Engineer: This site on a bacterial endonuclease mixes greasy side chains with charged ones across helices, a strand and a loop. How does an antibody Fv cover the first kind without stranding the second away from water?

The target: MYTVYALYNTKHQKIYVGQTQDLSARLQMHRDKVFKGYTSKFDGDWIVIYSEPAKTRSEALKREKALKSYRGREFIKQQIPL

The starting binder: VH: EVQLVQSGPELKKPGASVKVSCKASGYDFLLFRNNWVRQAPGQGLEWMGWIQEIAGRLTYADDFKGRFVFSLDTSVSTAYLQISSLKAEDTAVYYCERGPSGFNWGQGTLVTVSS VL: DIQVTQSPSSLSASVGDRVTITCITSTDPSYLMNWYQQKPGKVPKLLISGVLGDLPGVPSRFSGSGSGTDFTLTISSLQPEDVATYYCLQYKNRSYTFGQGTKVEIK

The two are predicted to dock like this:
Amino acid sequence: MYTVYALYNTKHQKIYVGQTQDLSARLQMHRDKVFKGYTSKFDGDWIVIYSEPAKTRSEALKREKALKSYRGREFIKQQIPL
Amino acid sequence: EVQLVQSGPELKKPGASVKVSCKASGYDFLLFRNNWVRQAPGQGLEWMGWIQEIAGRLTYADDFKGRFVFSLDTSVSTAYLQISSLKAEDTAVYYCERGPSGFNWGQGTLVTVSS
Amino acid sequence: DIQVTQSPSSLSASVGDRVTITCITSTDPSYLMNWYQQKPGKVPKLLISGVLGDLPGVPSRFSGSGSGTDFTLTISSLQPEDVATYYCLQYKNRSYTFGQGTKVEIK
């Protein structure tokens, strides 16, 4: 079971999209800045604003790619807390 | 598998109240908007508003400010629509929908208001 | 609020015909548009998403197009099982606006 998810940085108003088999562990890695990628470039809290399940890795990657597109990011913006 | 299962049909008299339930499973209930959509017999789809636990927000469409109340019970992943002071024009199918993806609708709940 | 005008309100076509249904919005919904098929007595089914790409269980004869404020659902070759009412939905700004619906029949 995979989870496709979106994070929002409340300080910098940035969106990150990823996928994982263990969302709790992955969120802890983002909080601890273990990844030297996009989310480590911005201080402040990253909160989960979207998640969906995927049965296979192939399905998860396809959905992640769609959510990373311009249209996908416009969709994710609708999830940001008011 | 994402599922929204609604309570069964209701037959009510004018002036009564009804509470429709929508039980969610297969996703993180707290993260998504719970939309309510009305469809009167032979009519189109009409958005009533939404409620979302994690944002602490709710919104009613203008025509639904008043007798219509949305609520949540997060312990059982269930959204509720309560309609008070029922009128004959409240006769409709009421759908819950997991917003905003559009994939996941409840099966609908027919509420019939008849004297 | 974003206004949505769907046309036509109904149409009748022959099996095999190309059918188009149009939604025009008052402002650009940034592709936050869906199309739904509703057969009599059934729940609306998501047919086209402007955002999420190919949808499982949707025949390839259904396609969505458009940009800005003009959006079209196309059925390239109408089939008997396509008799339904079709709705567009815009959902930008955390509110929904449905089109009034288009009833499609076989003549």

Analyst: Every structure and binding effect here comes from computation, not measurement. Numbering runs sequentially along each chain. Binder residues are marked heavy-chain or light-chain; unmarked residues are the target's.

Engineer: The first round pairs heavy-chain F32K with light-chain K92N. The phenylalanine rests on Tyr50, and the lysine grazes Gln78. Is affinity expected to increase?

Analyst: No, a decrease is expected, and the variant has no reliable placement. A charge beside Tyr50 may be costly, but either edit could be responsible.

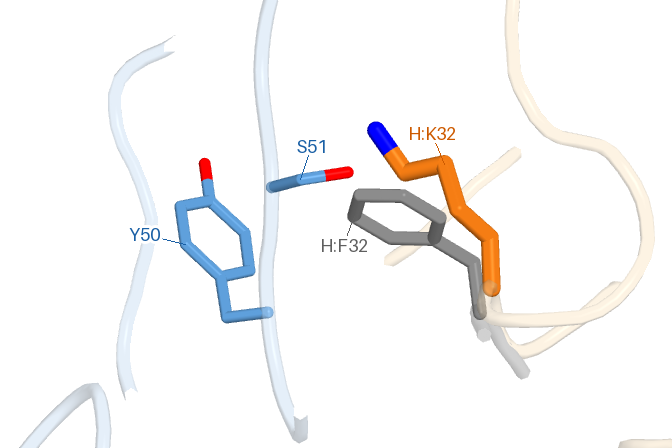
Heavy-chain F32K overlaid near Tyr50 and Ser51, with the old side chain gray, the new one orange and target residues blue. Throughout, dashed lines are the polar contacts of just the one model drawn; a bond that most other predictions lack is treated as absent in the text.

Engineer: Assume heavy-chain R57D and light-chain Y91S go in. The arginine brushes Leu82, and the tyrosine lies against Phe75. Is binding predicted to drop?

Analyst: Yes, it's predicted to drop, with no trustworthy pose. Serine probably cannot cover Phe75 as a ring does, though the charge reversal may also matter.

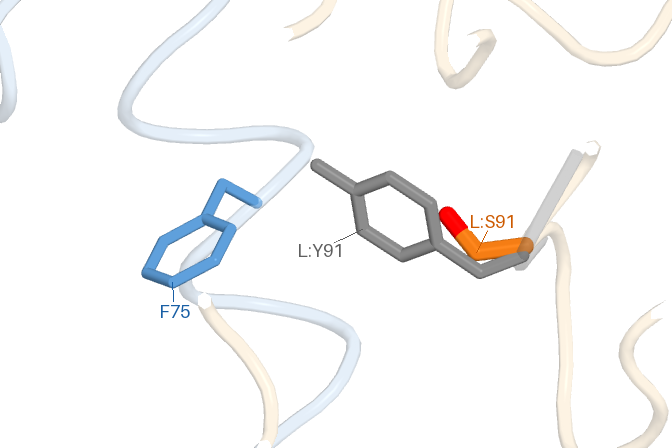
Light-chain Y91S overlaid beside Phe75.

Engineer: Take heavy-chain R57L, again by Leu82, with light-chain G50I, where the glycine backbone hydrogen-bonds to Arg71. Better, worse or tie?

Analyst: Worse, by prediction, and the docking is uncertain. A backbone that close to the target may leave no room for isoleucine.

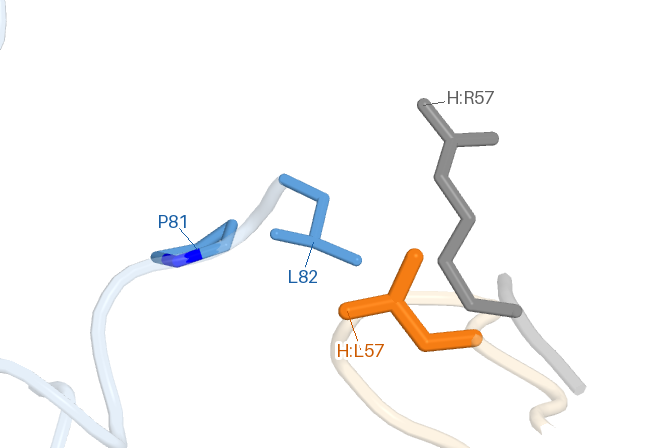
Heavy-chain R57L overlaid near Pro81 and Leu82.

Engineer: Next come heavy-chain F32G, at the Tyr50 contact, and light-chain V51I and L52D. The valine meets Arg71 and Phe75; the leucine skims Arg63, Ala66 and Leu67. An improvement over the working design?

Analyst: No, a predicted step backward, without a dependable pose. Aspartate may suit nonpolar Ala66 and Leu67 poorly, but the edits can't be separated.

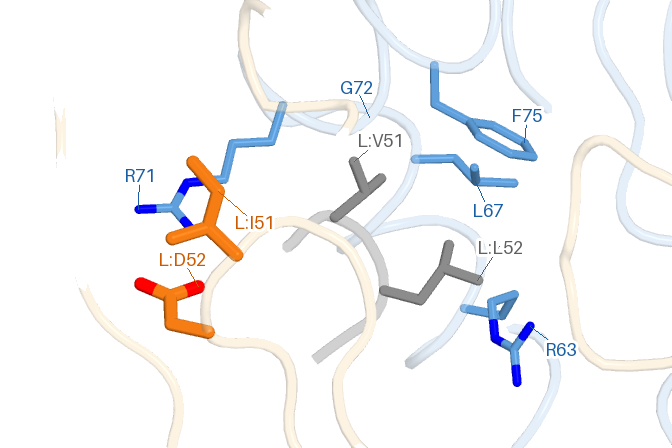
Light-chain V51I and L52D overlaid near Arg63, Leu67, Arg71 and Phe75.

Engineer: Heavy-chain F103Y changes a faint contact with Arg63, and light-chain L32M a leucine against Glu74, Phe75 and Gln78. Do they leave binding better or worse?

Analyst: Worse, as modelled. Both are conservative, and with no settled pose the contacts offer no explanation.

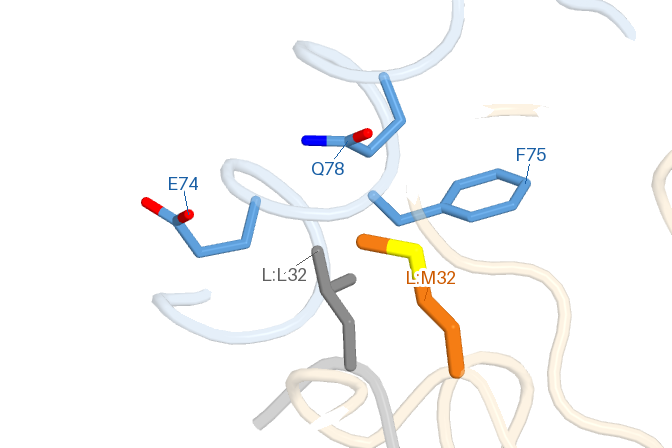
Light-chain L32M beside Glu74, Phe75 and Gln78.

Engineer: Heavy-chain Ser101 touches Phe75, and light-chain Gly50 bonds to Arg71. After heavy-chain S101K and light-chain G50K, is binding more or less avid?

Analyst: Less avid, the prediction suggests, with no clear placement. Lysines near Arg63 and Arg71 may be repelled, and crowding at the glycine would fit both of its replacements.

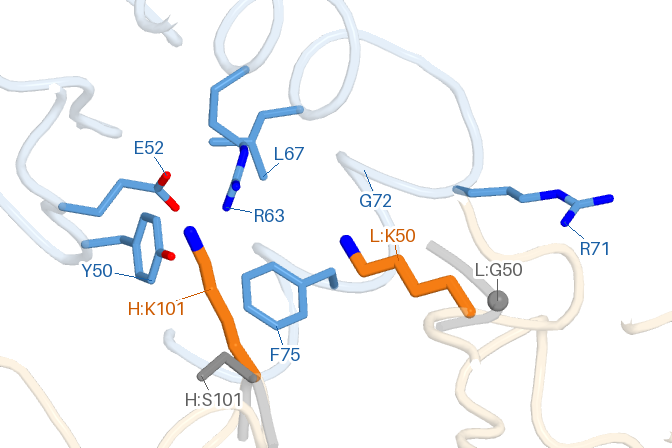
Heavy-chain S101K and light-chain G50K overlaid near Arg63, Arg71 and Phe75.

Engineer: What about light-chain Y31M and V51R? Both old residues lean on Arg71, the valine also on Phe75. Is an affinity increase expected?

Analyst: No, a decrease, and the pose is again doubtful. Isoleucine and arginine both outsize valine, so space may be tight there, though neither comes alone.

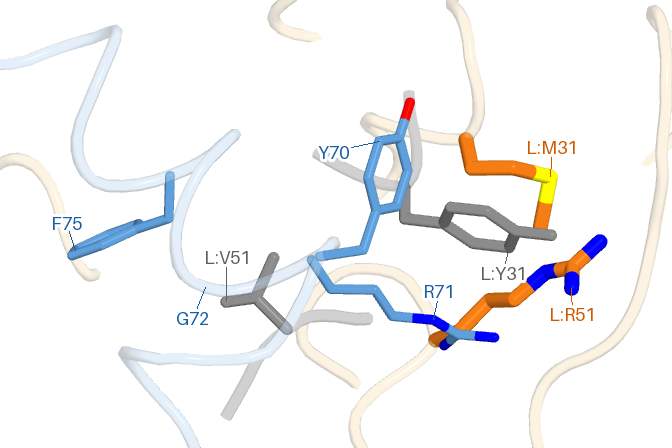
Light-chain V51R and Y31M overlaid near Tyr70, Arg71 and Phe75.

Engineer: Assume heavy-chain S101Y and F103Q, replacing the serine on Phe75 and the ring near Arg63. Is binding predicted to drop?

Analyst: Yes, predicted to drop, with no credible pose. Tyrosine may be too bulky, or the lost phenylalanine may support the loop. The starting sequence remains the working design.

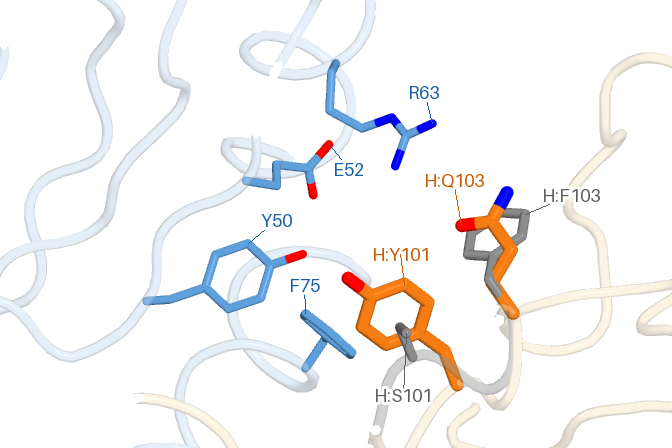
Heavy-chain S101Y and F103Q overlaid near Tyr50, Glu52, Arg63 and Phe75.

Engineer: This round combines heavy-chain L31F and I54Y with light-chain G53P. The leucine sits on Val48; the others have no steady contact. Better, worse or tie?

Analyst: Better, by prediction, and this becomes the working design. Heavy-chain Phe31 meets Ile47, heavy-chain Tyr54 lies on Pro81, and light-chain Pro53 reaches Lys62 and Ala66. Light-chain Leu52 also settles against Leu67. Wider nonpolar coverage probably helps, with the credit shared.

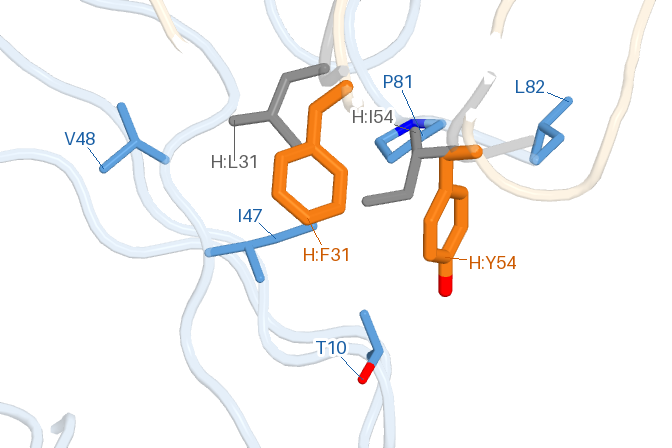
Heavy-chain L31F and I54Y near Ile47, Val48 and Pro81, with the old binder laid onto the new pose.

Engineer: Now heavy-chain F32Y and P100N. The phenylalanine contacts Ile49 and Tyr50, the proline Gln79. Is that an improvement?

Analyst: No, it's predicted to be on par, so neither is kept. The tyrosine holds Ile49 and hydrogen-bonds to the Tyr50 backbone, while the asparagine only brushes Phe75 and Gln79. The new bond may just offset looser packing.

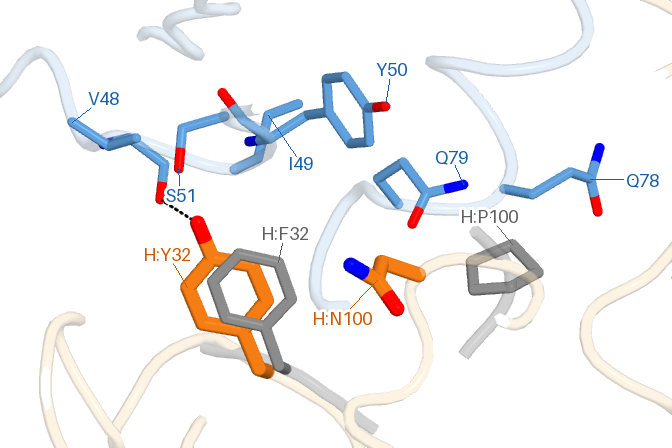
Heavy-chain F32Y and P100N near Ile49, Tyr50 and Gln79.

Engineer: Consider heavy-chain F31S, at Ile47, with light-chain P53G, at Lys62 and Ala66, and light-chain R94N. That arginine hydrogen-bonds to the Lys77 backbone, bonds to Gln78 through its own backbone, and touches Leu82. Better or worse?

Analyst: Far worse, as modelled, with no reliable pose. Serine and glycine offer little packing surface, and asparagine lacks arginine's reach, so several anchors probably go at once.

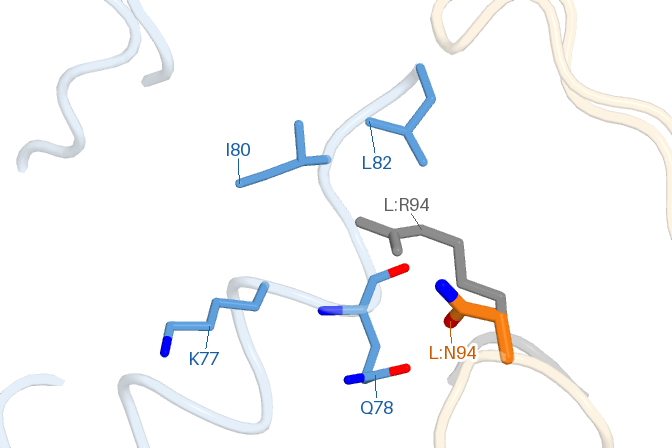
Light-chain R94N overlaid near Lys77, Gln78, Ile80 and Leu82.

Engineer: Heavy-chain Phe32 contacts Ile49 and Tyr50, heavy-chain Gly99 grazes Gln79, and heavy-chain Pro100 rests on it. After F32N, G99L and P100S on that chain, more or less avid?

Analyst: More avid, the prediction suggests, and all three carry forward. The asparagine and leucine make only glancing contacts, but the serine forms a backbone-to-backbone hydrogen bond with Ser51. Replacing proline frees an amide hydrogen and loosens the loop, which may help it pair with the strand, although the earlier asparagine made no such bond. Heavy-chain Trp50 gains Leu82, while light-chain contacts with Glu74 and Lys62 lapse. Evidently heavy-chain position 32 can do without a ring.

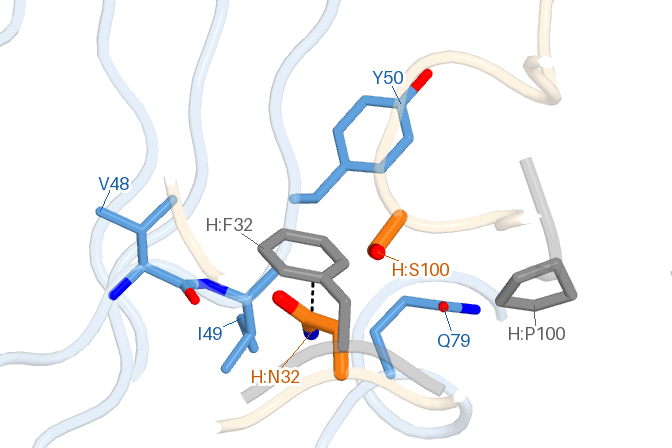
Heavy-chain P100S and F32N near Ile49, Tyr50 and Gln79, with the old binder laid onto the new pose.

Engineer: Next are light-chain S30N, Y31G and N93G. The serine now has no steady contact, the tyrosine lies on Arg71, and the asparagine's backbone bonds to Gln78. Is affinity expected to increase?

Analyst: No, a decrease is expected, so they're dropped. The Gln78 bond survives, but the first two replacements merely skim Arg71. The pose shifts: heavy-chain Phe31 moves from Ile47 to Val48, and heavy-chain Trp50 leaves Leu82. Two new glycines may make the loops too flexible.

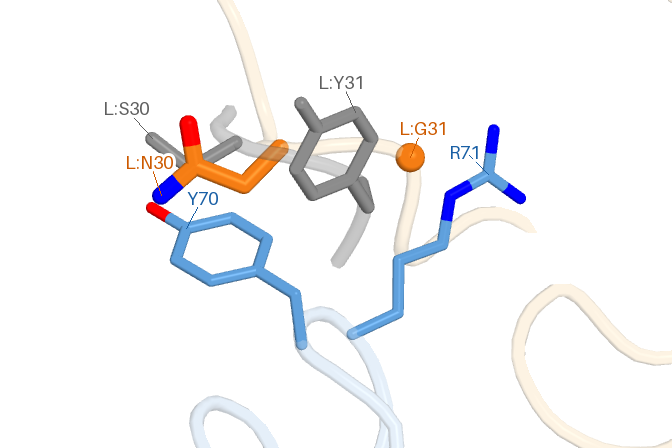
Light-chain Y31G and S30N near Tyr70 and Arg71.

Engineer: Assume light-chain Y31G again, at Arg71, with heavy-chain G102T, whose glycine pairs backbone to backbone with Ser51. Is binding predicted to drop?

Analyst: No, it's predicted to rise, and both are kept. The threonine only brushes Arg63, and the new glycine Arg71. The pose shifts with the same Ile47 and Leu82 losses, but heavy-chain Val2 and Tyr27 now meet the target's Pro53. That added packing may explain the gain. Light-chain Y31G appears in both a loss and a gain, so its own effect is unresolved.

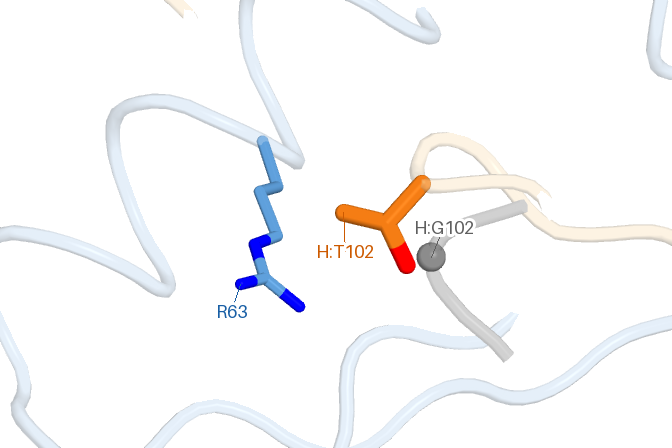
Heavy-chain G102T near Arg63, with the old binder laid onto the new pose.

Engineer: Take heavy-chain L30T and S101L. The leucine has no steady contact. The serine's backbone now bonds to Tyr50 and Glu52, and its hydroxyl to Glu52. Better, worse or tie?

Analyst: Better, by prediction, and both stay. The threonine makes no steady contact either. Heavy-chain Leu101 keeps the backbone bonds and nestles among Glu52, Arg63, Leu67 and Phe75. Light-chain Val51 gives up Phe75 for Ala66 and Arg71, and heavy-chain Asn32 loses a bond to Ser51. Filling that pocket probably outweighs the lost hydrogen bonds. Leucine is uncharged, unlike lysine, and smaller than tyrosine, though those were tried with other partners in an earlier design.

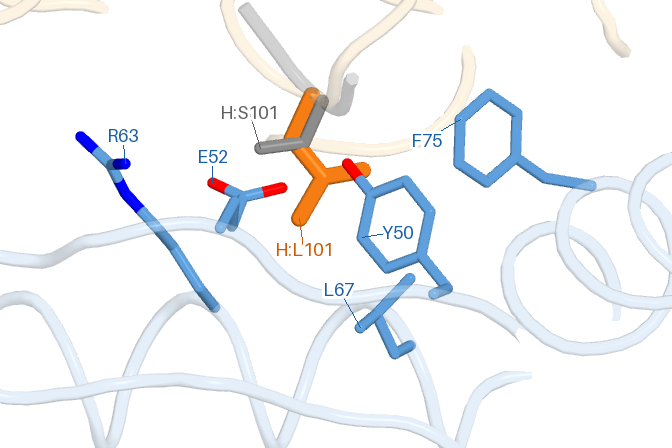
Heavy-chain S101L among Tyr50, Glu52, Arg63, Leu67 and Phe75.

Engineer: Which design is best overall?

Analyst: That last one, predicted to bind far better than the start, with a confidently modelled interface: VH: EVQLVQSGPELKKPGASVKVSCKASGYDFTFNRNNWVRQAPGQGLEWMGWIQEYAGRLTYADDFKGRFVFSLDTSVSTAYLQISSLKAEDTAVYYCERLSLTFNWGQGTLVTVSS VL: DIQVTQSPSSLSASVGDRVTITCITSTDPSGLMNWYQQKPGKVPKLLISGVLPDLPGVPSRFSGSGSGTDFTLTISSLQPEDVATYYCLQYKNRSYTFGQGTKVEIK

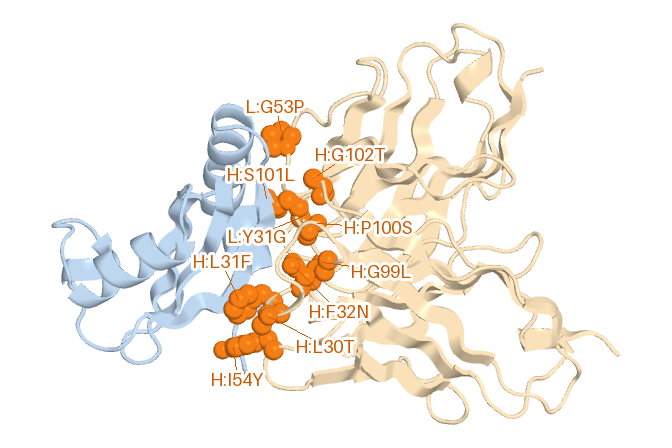
The final complex, with the target pale blue, the binder pale orange and side chains that differ from the start as orange spheres.

Engineer: So what does this target want?

Analyst: The predictions favor nonpolar cover around Phe75, from heavy-chain Leu99 and Leu101 and light-chain Leu32 and Tyr91, with backbone bonds to Tyr50 and Glu52 alongside. They favor rings at the margins: heavy-chain Phe31 on Val48 and Ile49, heavy-chain Tyr27 on Pro53, and heavy-chain Tyr54 on Pro81. Long hydrogen-bond donors, heavy-chain Arg33 and light-chain Arg94, suit the backbone around Gln78.

They disfavor enlarging light-chain Gly50 or Val51, putting positive charge near Arg63 and Arg71, and shortening heavy-chain Phe31 or light-chain Tyr91 and Arg94. Since edits always come in groups, each single-position preference remains an inference.